Student: The target is an acetyltransferase from Bacillales: MIIDNLESVKFRAAQRADLNFIAELESAPENAVFIQPWSIQKHELSLSNPDIRYFIIEAVPDDSPVGYIILAGLCSPHDSLELTRIVISRKGGGYGTAAFRLLKKWAFENVSANRLWLDVKTHNERAIYLYKKMGFTLEGTLRDCIKSGDTYESLHIMSLLRSEYD

The starting nanobody, numbered sequentially along its chain, is: EVKLVESGGGLVQPGGSLRLSCAASGSISRFNTMGWYRQTPGKQRDLVADIFIDGSTYYGDSVKGRFTISRDNTKNTVYLQMNSLKPEDTAVYYCYGETVKGDDYWGQGTQVTVSS

Predicted structure:
């Protein structure tokens, strides 16, 4: 699935062979503080689920993998699409911003979603800043919804509406 | 086409204050984000401050607590109040605006010089 190539990245549908790359990226120390890694088995089940879409983010023009995206809610009767994960392997190259521009275009123009939403750990200040810059609005906070060792963490819920995109 | 024009730059002594203004030729409600970057010669632009459409703000680490960004929607103007200025704040300051689709608009810049 190739959308307008004015960006420094493109999306490719993920295959089972990509799951090692995804698992390694999730387990990297810089990411593990913000996301919970899934088992390979969970990724395999998700990859075959028609409600879920996996993309590999590839740098243009060399096609090297620089991240991945997981979306859920393709079968939602409410036109509400969840960005379950977005992880970039190379920080500082503008890949996150470029990936979000393509994702917003895909979600609102190709899938015709009304709502694109996500959750984010409240201490993940870099991600929250990026999401606000991408146009997401804070809807609320799920207090102490994640047990992390002997402590608890909270999630912000953020969303972007089609009317705000247009 | 919206144009962004900065004003209020100049020469100021260390510890002094300046207020920068960024006037837009059209409605600033089209921008999800407006803000300020600064650049010294030979270096990349650094984030100074963002103001989002919901009124929340974000500051670069080096200016937090000293600078305040605000907006006046009736005047289509964004302000940067700079207090406790230091020599390292010397730079060209650029106003910018960004739409949800990612279209960027930049001013031409205004020089701020902090020197005794």
């Amino acid at each position: 699935m190739i959308i307008d190539n004015l960006e420094s990245v493109k999306f490719r549908a993920a295959q089972r062979a990509d799951l090692n790359f995804i698992a390694e990226l999730e387990s990297a120390p810089e990411n593990a503080v913000f996301i919970q890694p899934w088992s390979i088995q969970k990724h395999e089940l998700s990859l075959s689920n028609p409600d879920i879409r996996y993309f590999i983010i590839e740098a243009v023009p060399d096609d090297s993998p620089v991240g991945y995206i997981i979306l859920a809610g393709l079968c939602s009767p409410h036109d509400s699409l969840e960005l379950t994960r977005i992880v970039i392997s190379r920080k500082g190259g503008g890949y996150g911003t470029a990936a979000f521009r393509l994702l917003k275009k895909w979600a609102f123009e190709n899938v015709s979603a009304n709502r694109l939403w996500l959750d984010v750990k409240t201490h993940n200040e870099r991600a929250i800043y990026l999401y606000k810059k991408m146009g997401f609005t804070l809807e609320g906070t799920l207090r102490d919804c994640i047990k992390s060792g002997d402590t608890y963490e909270s999630l912000h819920i953020m969303s972007l509406l089609r009317s705000e995109y247009d | 086409e919206v144009k962004l024009v900065e004003s209020g730059g100049g020469l100021v002594q260390p510890g002094g204050s300046l207020r920068l203004s960024c006037a837009a030729s059209g409605s600033i409600s089209r921008f999800n984000t407006m803000g300020w970057y600064r650049q010294t010669p030979g270096k990349q632009r650094d984030l100074v401050a963002d103001i989002f459409i919901d009124g929340s703000t974000y500051y670069g680490d080096s200016v937090k607590g000293r600078f305040t960004i605000s907006r006046d929607n009736t005047k289509n103007t964004v302000y940067l109040q700079m207090n406790s200025l230091k020599p390292e704040d010397t730079a060209v300051y650029y106003c910018y605006g960004e739409t949800v689709k990612g279209d960027d608009y930049w001013g031409q810049g205004t020089q701020v010089t902090v020197s005794s």

Tutor: Every structure and change in binding here comes from a computational model of the interface, not from measurement.

Student: The first round is V100D, in CDR3. The binder's Val100 packs against the target's Leu160, Glu164 and Tyr165, and its backbone hydrogen-bonds to Lys104. What happens?

Tutor: Binding is predicted to diminish sharply, and the model finds no reliable placement for the nanobody. Aspartate probably suffers from bringing negative charge into a partly hydrophobic patch beside Glu164.

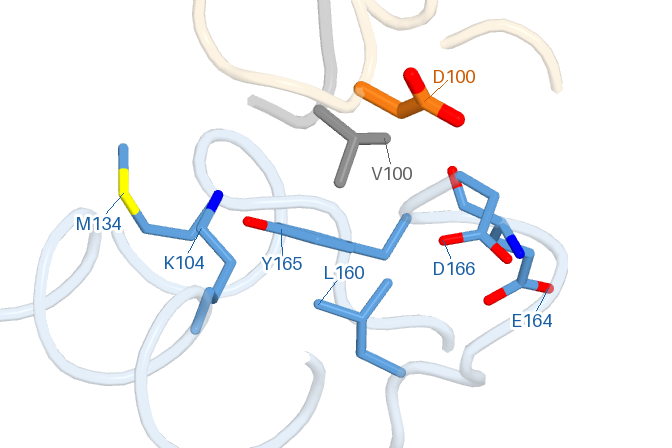
V100D overlaid on the earlier pose near target Leu160, Glu164 and Tyr165, with the old side chain gray, the new one orange and target residues blue. These views use one predicted model apiece and draw its polar contacts as dashes; the text counts only contacts that most of the models share.

Student: What about D50R? Asp50, in CDR2, packs against and hydrogen-bonds to the target's Tyr129, and forms a salt bridge with its Lys133.

Tutor: This variant is far less likely to bind, by the model, and its pose is uncertain. A long, positive side chain would plausibly repel the lysine that aspartate attracts.

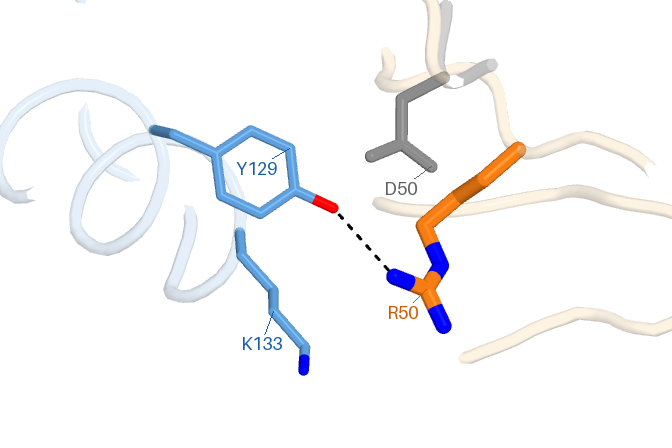
D50R beside target Tyr129 and Lys133.

Student: Phe52, also in CDR2, lies against the target's Tyr129, Lys132 and Lys133. How does F52W fare?

Tutor: It is predicted to be very damaging, with no dependable binding arrangement. Tryptophan's larger ring system may not fit between the tyrosine and the lysine chains.

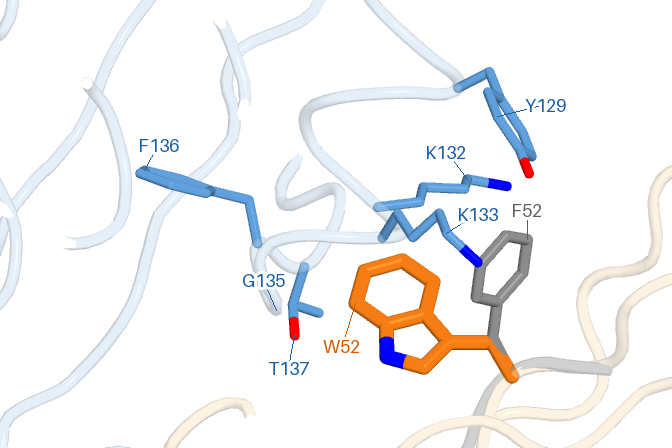
F52W overlaid on the earlier pose near target Tyr129, Lys132 and Lys133.

Student: In CDR1, Asn32 hydrogen-bonds to the target's backbone at Lys132 and Lys133. What does N32A do?

Tutor: It is predicted to boost binding and becomes the baseline. Ala32 only grazes the target, and the binder's Glu98 loses its salt bridge to Lys133. However, the binder's Thr33 now packs on Lys133, and its Ile53 on Gly135. A smaller residue may let these neighbors settle closer.

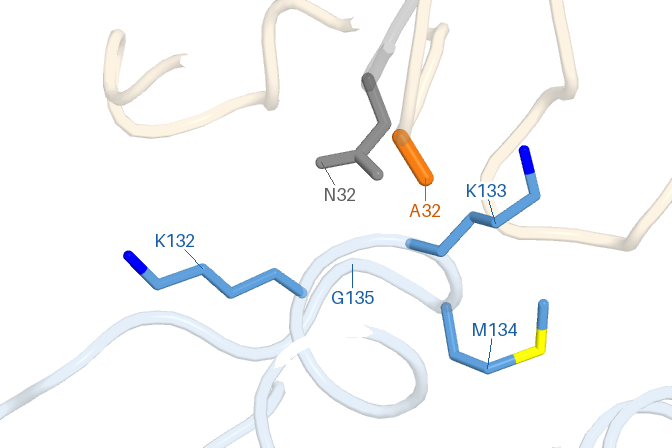
N32A beside target Lys132, Lys133, Met134 and Gly135.

Student: And G102A? Gly102, in CDR3, just brushes the target's Arg101.

Tutor: The model makes this less likely to bind, so glycine stays. Alanine does pack on Arg101, so the contacts don't explain the loss. Perhaps the loop needs glycine's backbone freedom.

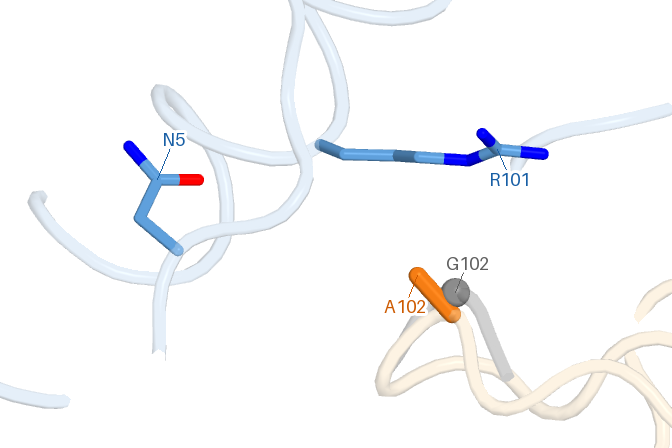
G102A near target Asn5 and Arg101.

Student: Next is Y96F+D103Y, in CDR3. Tyr96 now only skims the target's Lys133, and Asp103 has no lasting contact.

Tutor: Together they are predicted to diminish binding. Phe96 still skims Lys133, Tyr103 grazes the target's Ile3, and the binder's Trp106 reaches Met1. Meanwhile, Lys133 loses its packing with the binder's Thr33 and its salt bridge with Asp50. That may be the cost, but neither mutation can be singled out.

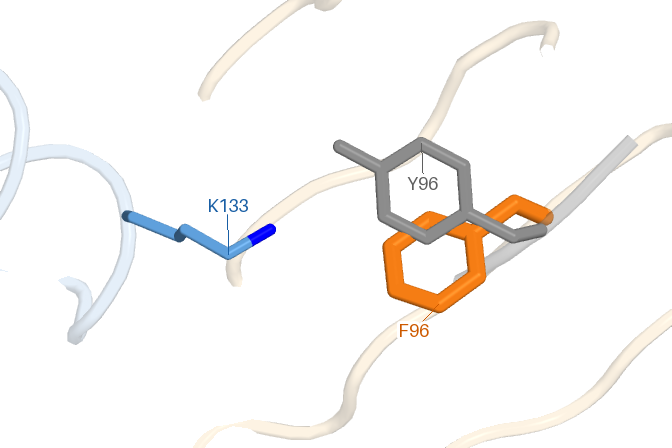
Y96F beside target Lys133.

Student: Tyr58, in CDR2, rests on the target's Tyr129. What comes of Y58D?

Tutor: A large drop in binding is predicted. Asp58 still touches Tyr129, but the binder's Asp50 loses its packing there and its salt bridge, while Ile53 leaves the target's Gly135. A charge beside this ring may unsettle the surrounding contacts.

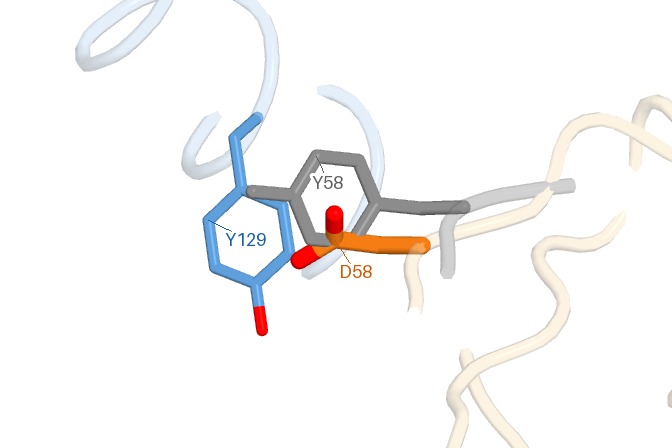
Y58D beside target Tyr129.

Student: How about F52L+G102L? Phe52 sits against the target's Tyr129, Lys132 and Lys133, while Gly102 lightly touches its Arg101.

Tutor: The pair is predicted to be severely damaging, leaving no trustworthy pose. Losing the flat ring, crowding CDR3, or both could be responsible.

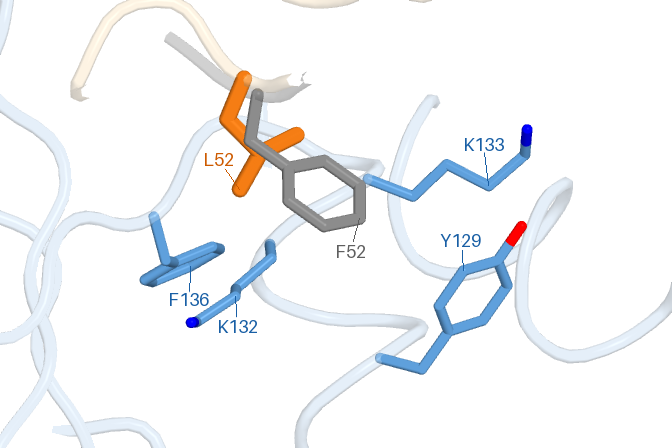
F52L overlaid on the earlier pose near target Tyr129, Lys132 and Lys133.

Student: Then K101R+D103N. The binder's Lys101 packs on the target's Tyr165, and Asp103 makes no consistent contact.

Tutor: These are predicted to be tolerated, with little change, so the baseline stands. The new arginine keeps that packing, hydrogen-bonds to Tyr165's backbone and forms salt bridges with the target's Glu109 and Asp166. Asn103 stays uninvolved. Exposed salt bridges may gain little because water competes for the charges.

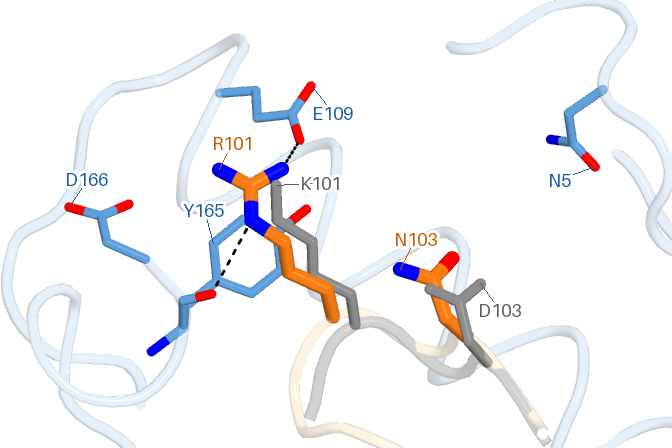
K101R+D103N near target Glu109, Tyr165 and Asp166.

Student: What does Y58P do, replacing the ring that rests on the target's Tyr129?

Tutor: It is about as likely to bind, by the model, and isn't carried forward. Pro58 packs on Tyr129, joined by the binder's framework Leu47. The target's Lys132 trades a hydrogen bond with Ser56 for a salt bridge with Asp54. Its Lys133 loses the Asp50 salt bridge but gains packing from Tyr96, and Gly135 loses Ile53. These exchanges may balance, and an aromatic residue seems dispensable at 58.

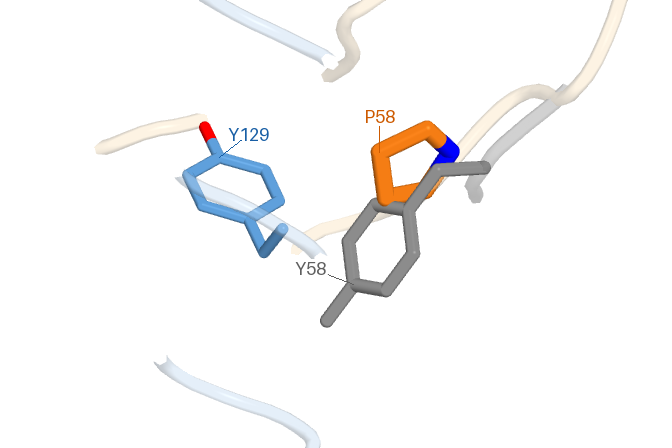
Y58P beside target Tyr129.

Student: Ile53, in CDR2, packs on the target's Gly135. What about I53K?

Tutor: Lysine is predicted to be advantageous, giving a new baseline. It keeps the packing, hydrogen-bonds to Gly135's backbone and forms a salt bridge with the target's Glu164. Its long chain probably supplies the nonpolar contact while delivering a charge to partners isoleucine cannot use.

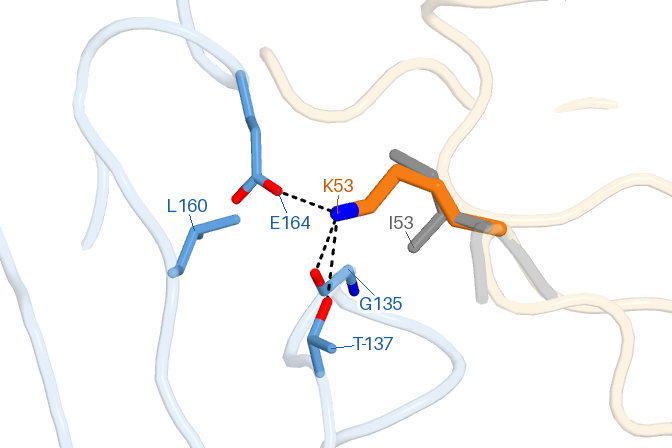
I53K near target Gly135, Thr137, Leu160 and Glu164.

Student: And Y58R, again replacing the tyrosine against the target's Tyr129?

Tutor: The model finds it much less likely to bind. Arg58 packs on Tyr129, and the binder's Asp54 gains a salt bridge to Lys132. But the binder's Asp50 and Thr33 lose their packing, and its Arg30 loses a hydrogen bond to the backbone of the target's Asp166. With proline tolerated, the likely trouble at 58 is charge of either sign.

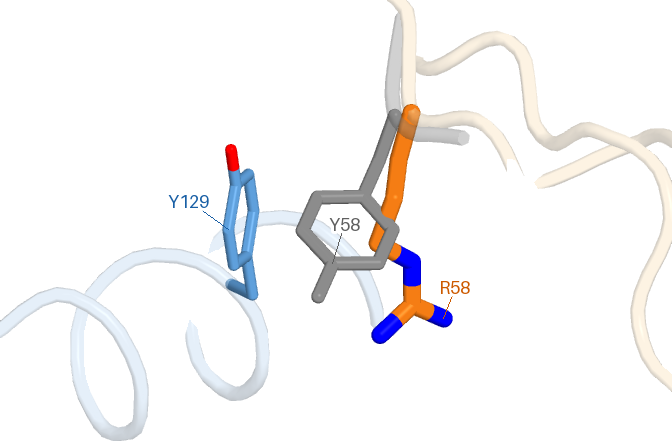
Y58R beside target Tyr129.

Student: What happens with G102V, where the binder's glycine grazes the target's Arg101?

Tutor: Predicted binding diminishes. Val102 packs on Arg101 and hydrogen-bonds to it through the backbone, while the binder's Arg30 loses its bond to Asp166. As with alanine, the added contact may not repay restricting the loop.

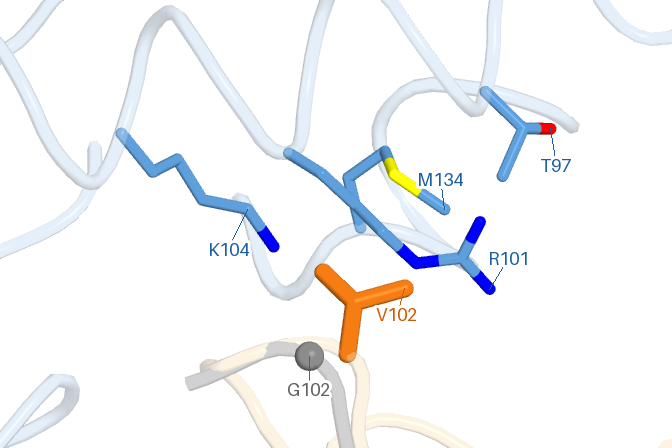
G102V near target Thr97, Arg101, Lys104 and Met134.

Student: Now I28L+E98M. Ile28, in CDR1, has no regular target contact, and Glu98, in CDR3, forms a salt bridge with the target's Arg101.

Tutor: The combination is predicted to boost binding, and both mutations enter the baseline. Leu28 remains uninvolved, while Met98 packs on the target's Lys133 and Met134. The binder's Gly102 gains a backbone hydrogen bond to Arg101, and Arg30 loses its bond to Asp166. Hydrophobic packing may suit this spot better than a salt bridge, though the two mutations' effects aren't separated.

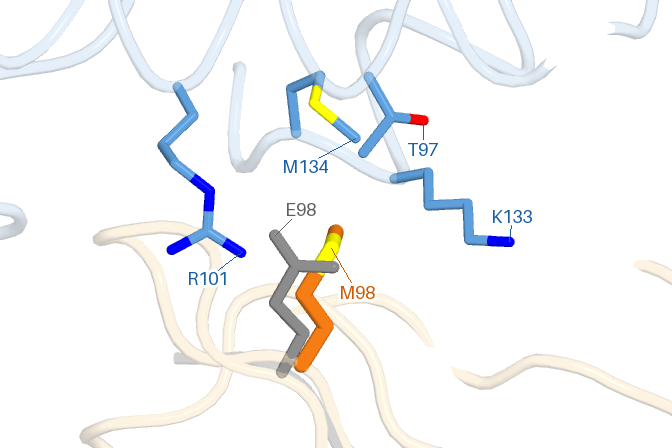
E98M near target Thr97, Arg101, Lys133 and Met134.

Student: F52Y adds a hydroxyl to the ring lying against the target's Tyr129, Lys132 and Lys133. How does it fare?

Tutor: It is predicted to be damaging. Tyr52 keeps the same packing partners, but the binder's Asp50 loses its hydrogen bond to Tyr129. Considering tryptophan too, this site seems to have little room beyond phenylalanine.

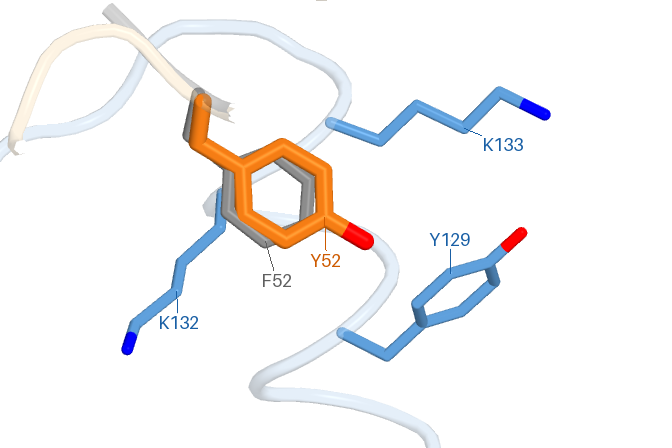
F52Y beside target Tyr129, Lys132 and Lys133.

Student: What about G102L alone, now that Gly102's backbone hydrogen-bonds to the target's Arg101?

Tutor: Binding is predicted to fall steeply. Leu102 keeps that bond and packs on the target's Thr97, Arg101 and Met134, while the binder's Asp50 and Tyr96 gain contacts with Lys133. Yet the binder's Val100 loses its packing on Glu164 and Tyr165, and Lys53 its packing on Gly135. The bulk probably displaces the loop. This mutation might also account for the F52L+G102L result, leaving F52L's own effect unknown.

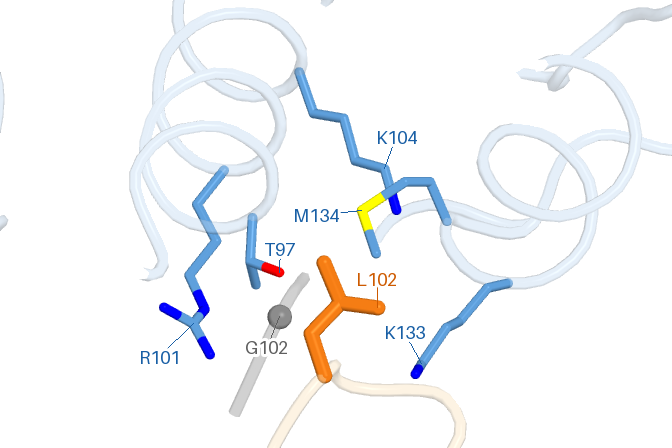
G102L near target Thr97, Arg101, Lys104, Lys133 and Met134.

Student: And K53S? The binder's Lys53 packs on the target's Gly135, hydrogen-bonds to its backbone and pairs with Glu164.

Tutor: Serine leaves the design less likely to bind, by the model, so lysine stays. Ser53 scarcely reaches Gly135 and loses both polar interactions, suggesting that length and charge matter here.

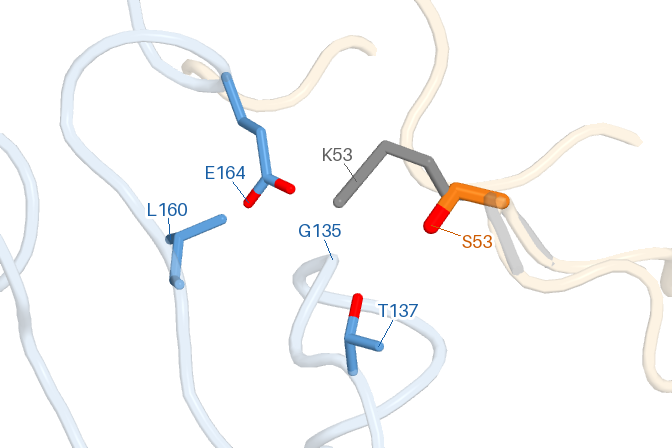
K53S near target Gly135, Thr137, Leu160 and Glu164.

Student: Which design comes out best?

Tutor: The one carrying I28L+N32A+I53K+E98M. It has a confidently modelled interface and is predicted to be far more likely to bind than the starting nanobody. Its sequence is: EVKLVESGGGLVQPGGSLRLSCAASGSLSRFATMGWYRQTPGKQRDLVADIFKDGSTYYGDSVKGRFTISRDNTKNTVYLQMNSLKPEDTAVYYCYGMTVKGDDYWGQGTQVTVSS

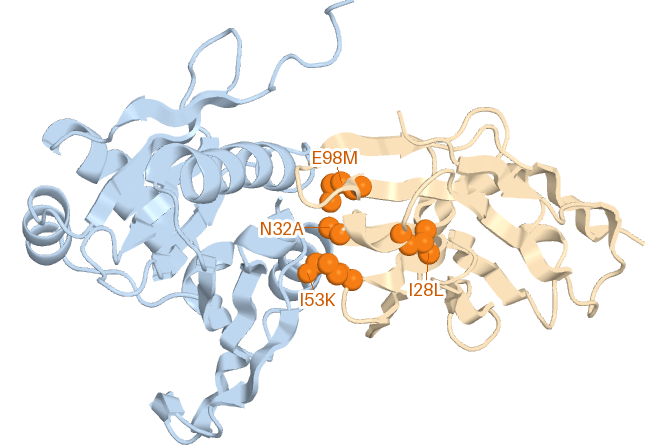
The final complex, with the target pale blue, the binder pale orange and side chains that differ from the start as orange spheres.

Student: So what does this target want from a binder?

Tutor: The predictions favor a close fit around the target's Tyr129, Lys132 and Lys133. On the binder, that means phenylalanine at 52, aspartate at 50 and an uncharged residue such as tyrosine or proline at 58, supported by Thr33, Tyr37 and Ser56. They also favor a small alanine at 32 and a long, positive lysine at 53, reaching the target's Gly135 and Glu164.

In CDR3, they favor hydrophobic Val100 against the target's Leu160 and Tyr165, flexible Gly102 beside its Arg101, and probably Met98 against its Lys133 and Met134, although that mutation appears only alongside I28L.

They argue against positive charge at 50, a larger ring at 52, either charge at 58, negative charge at 100 and added bulk at 102. Extra contacts alone do not ensure better predicted binding, especially when they displace existing ones.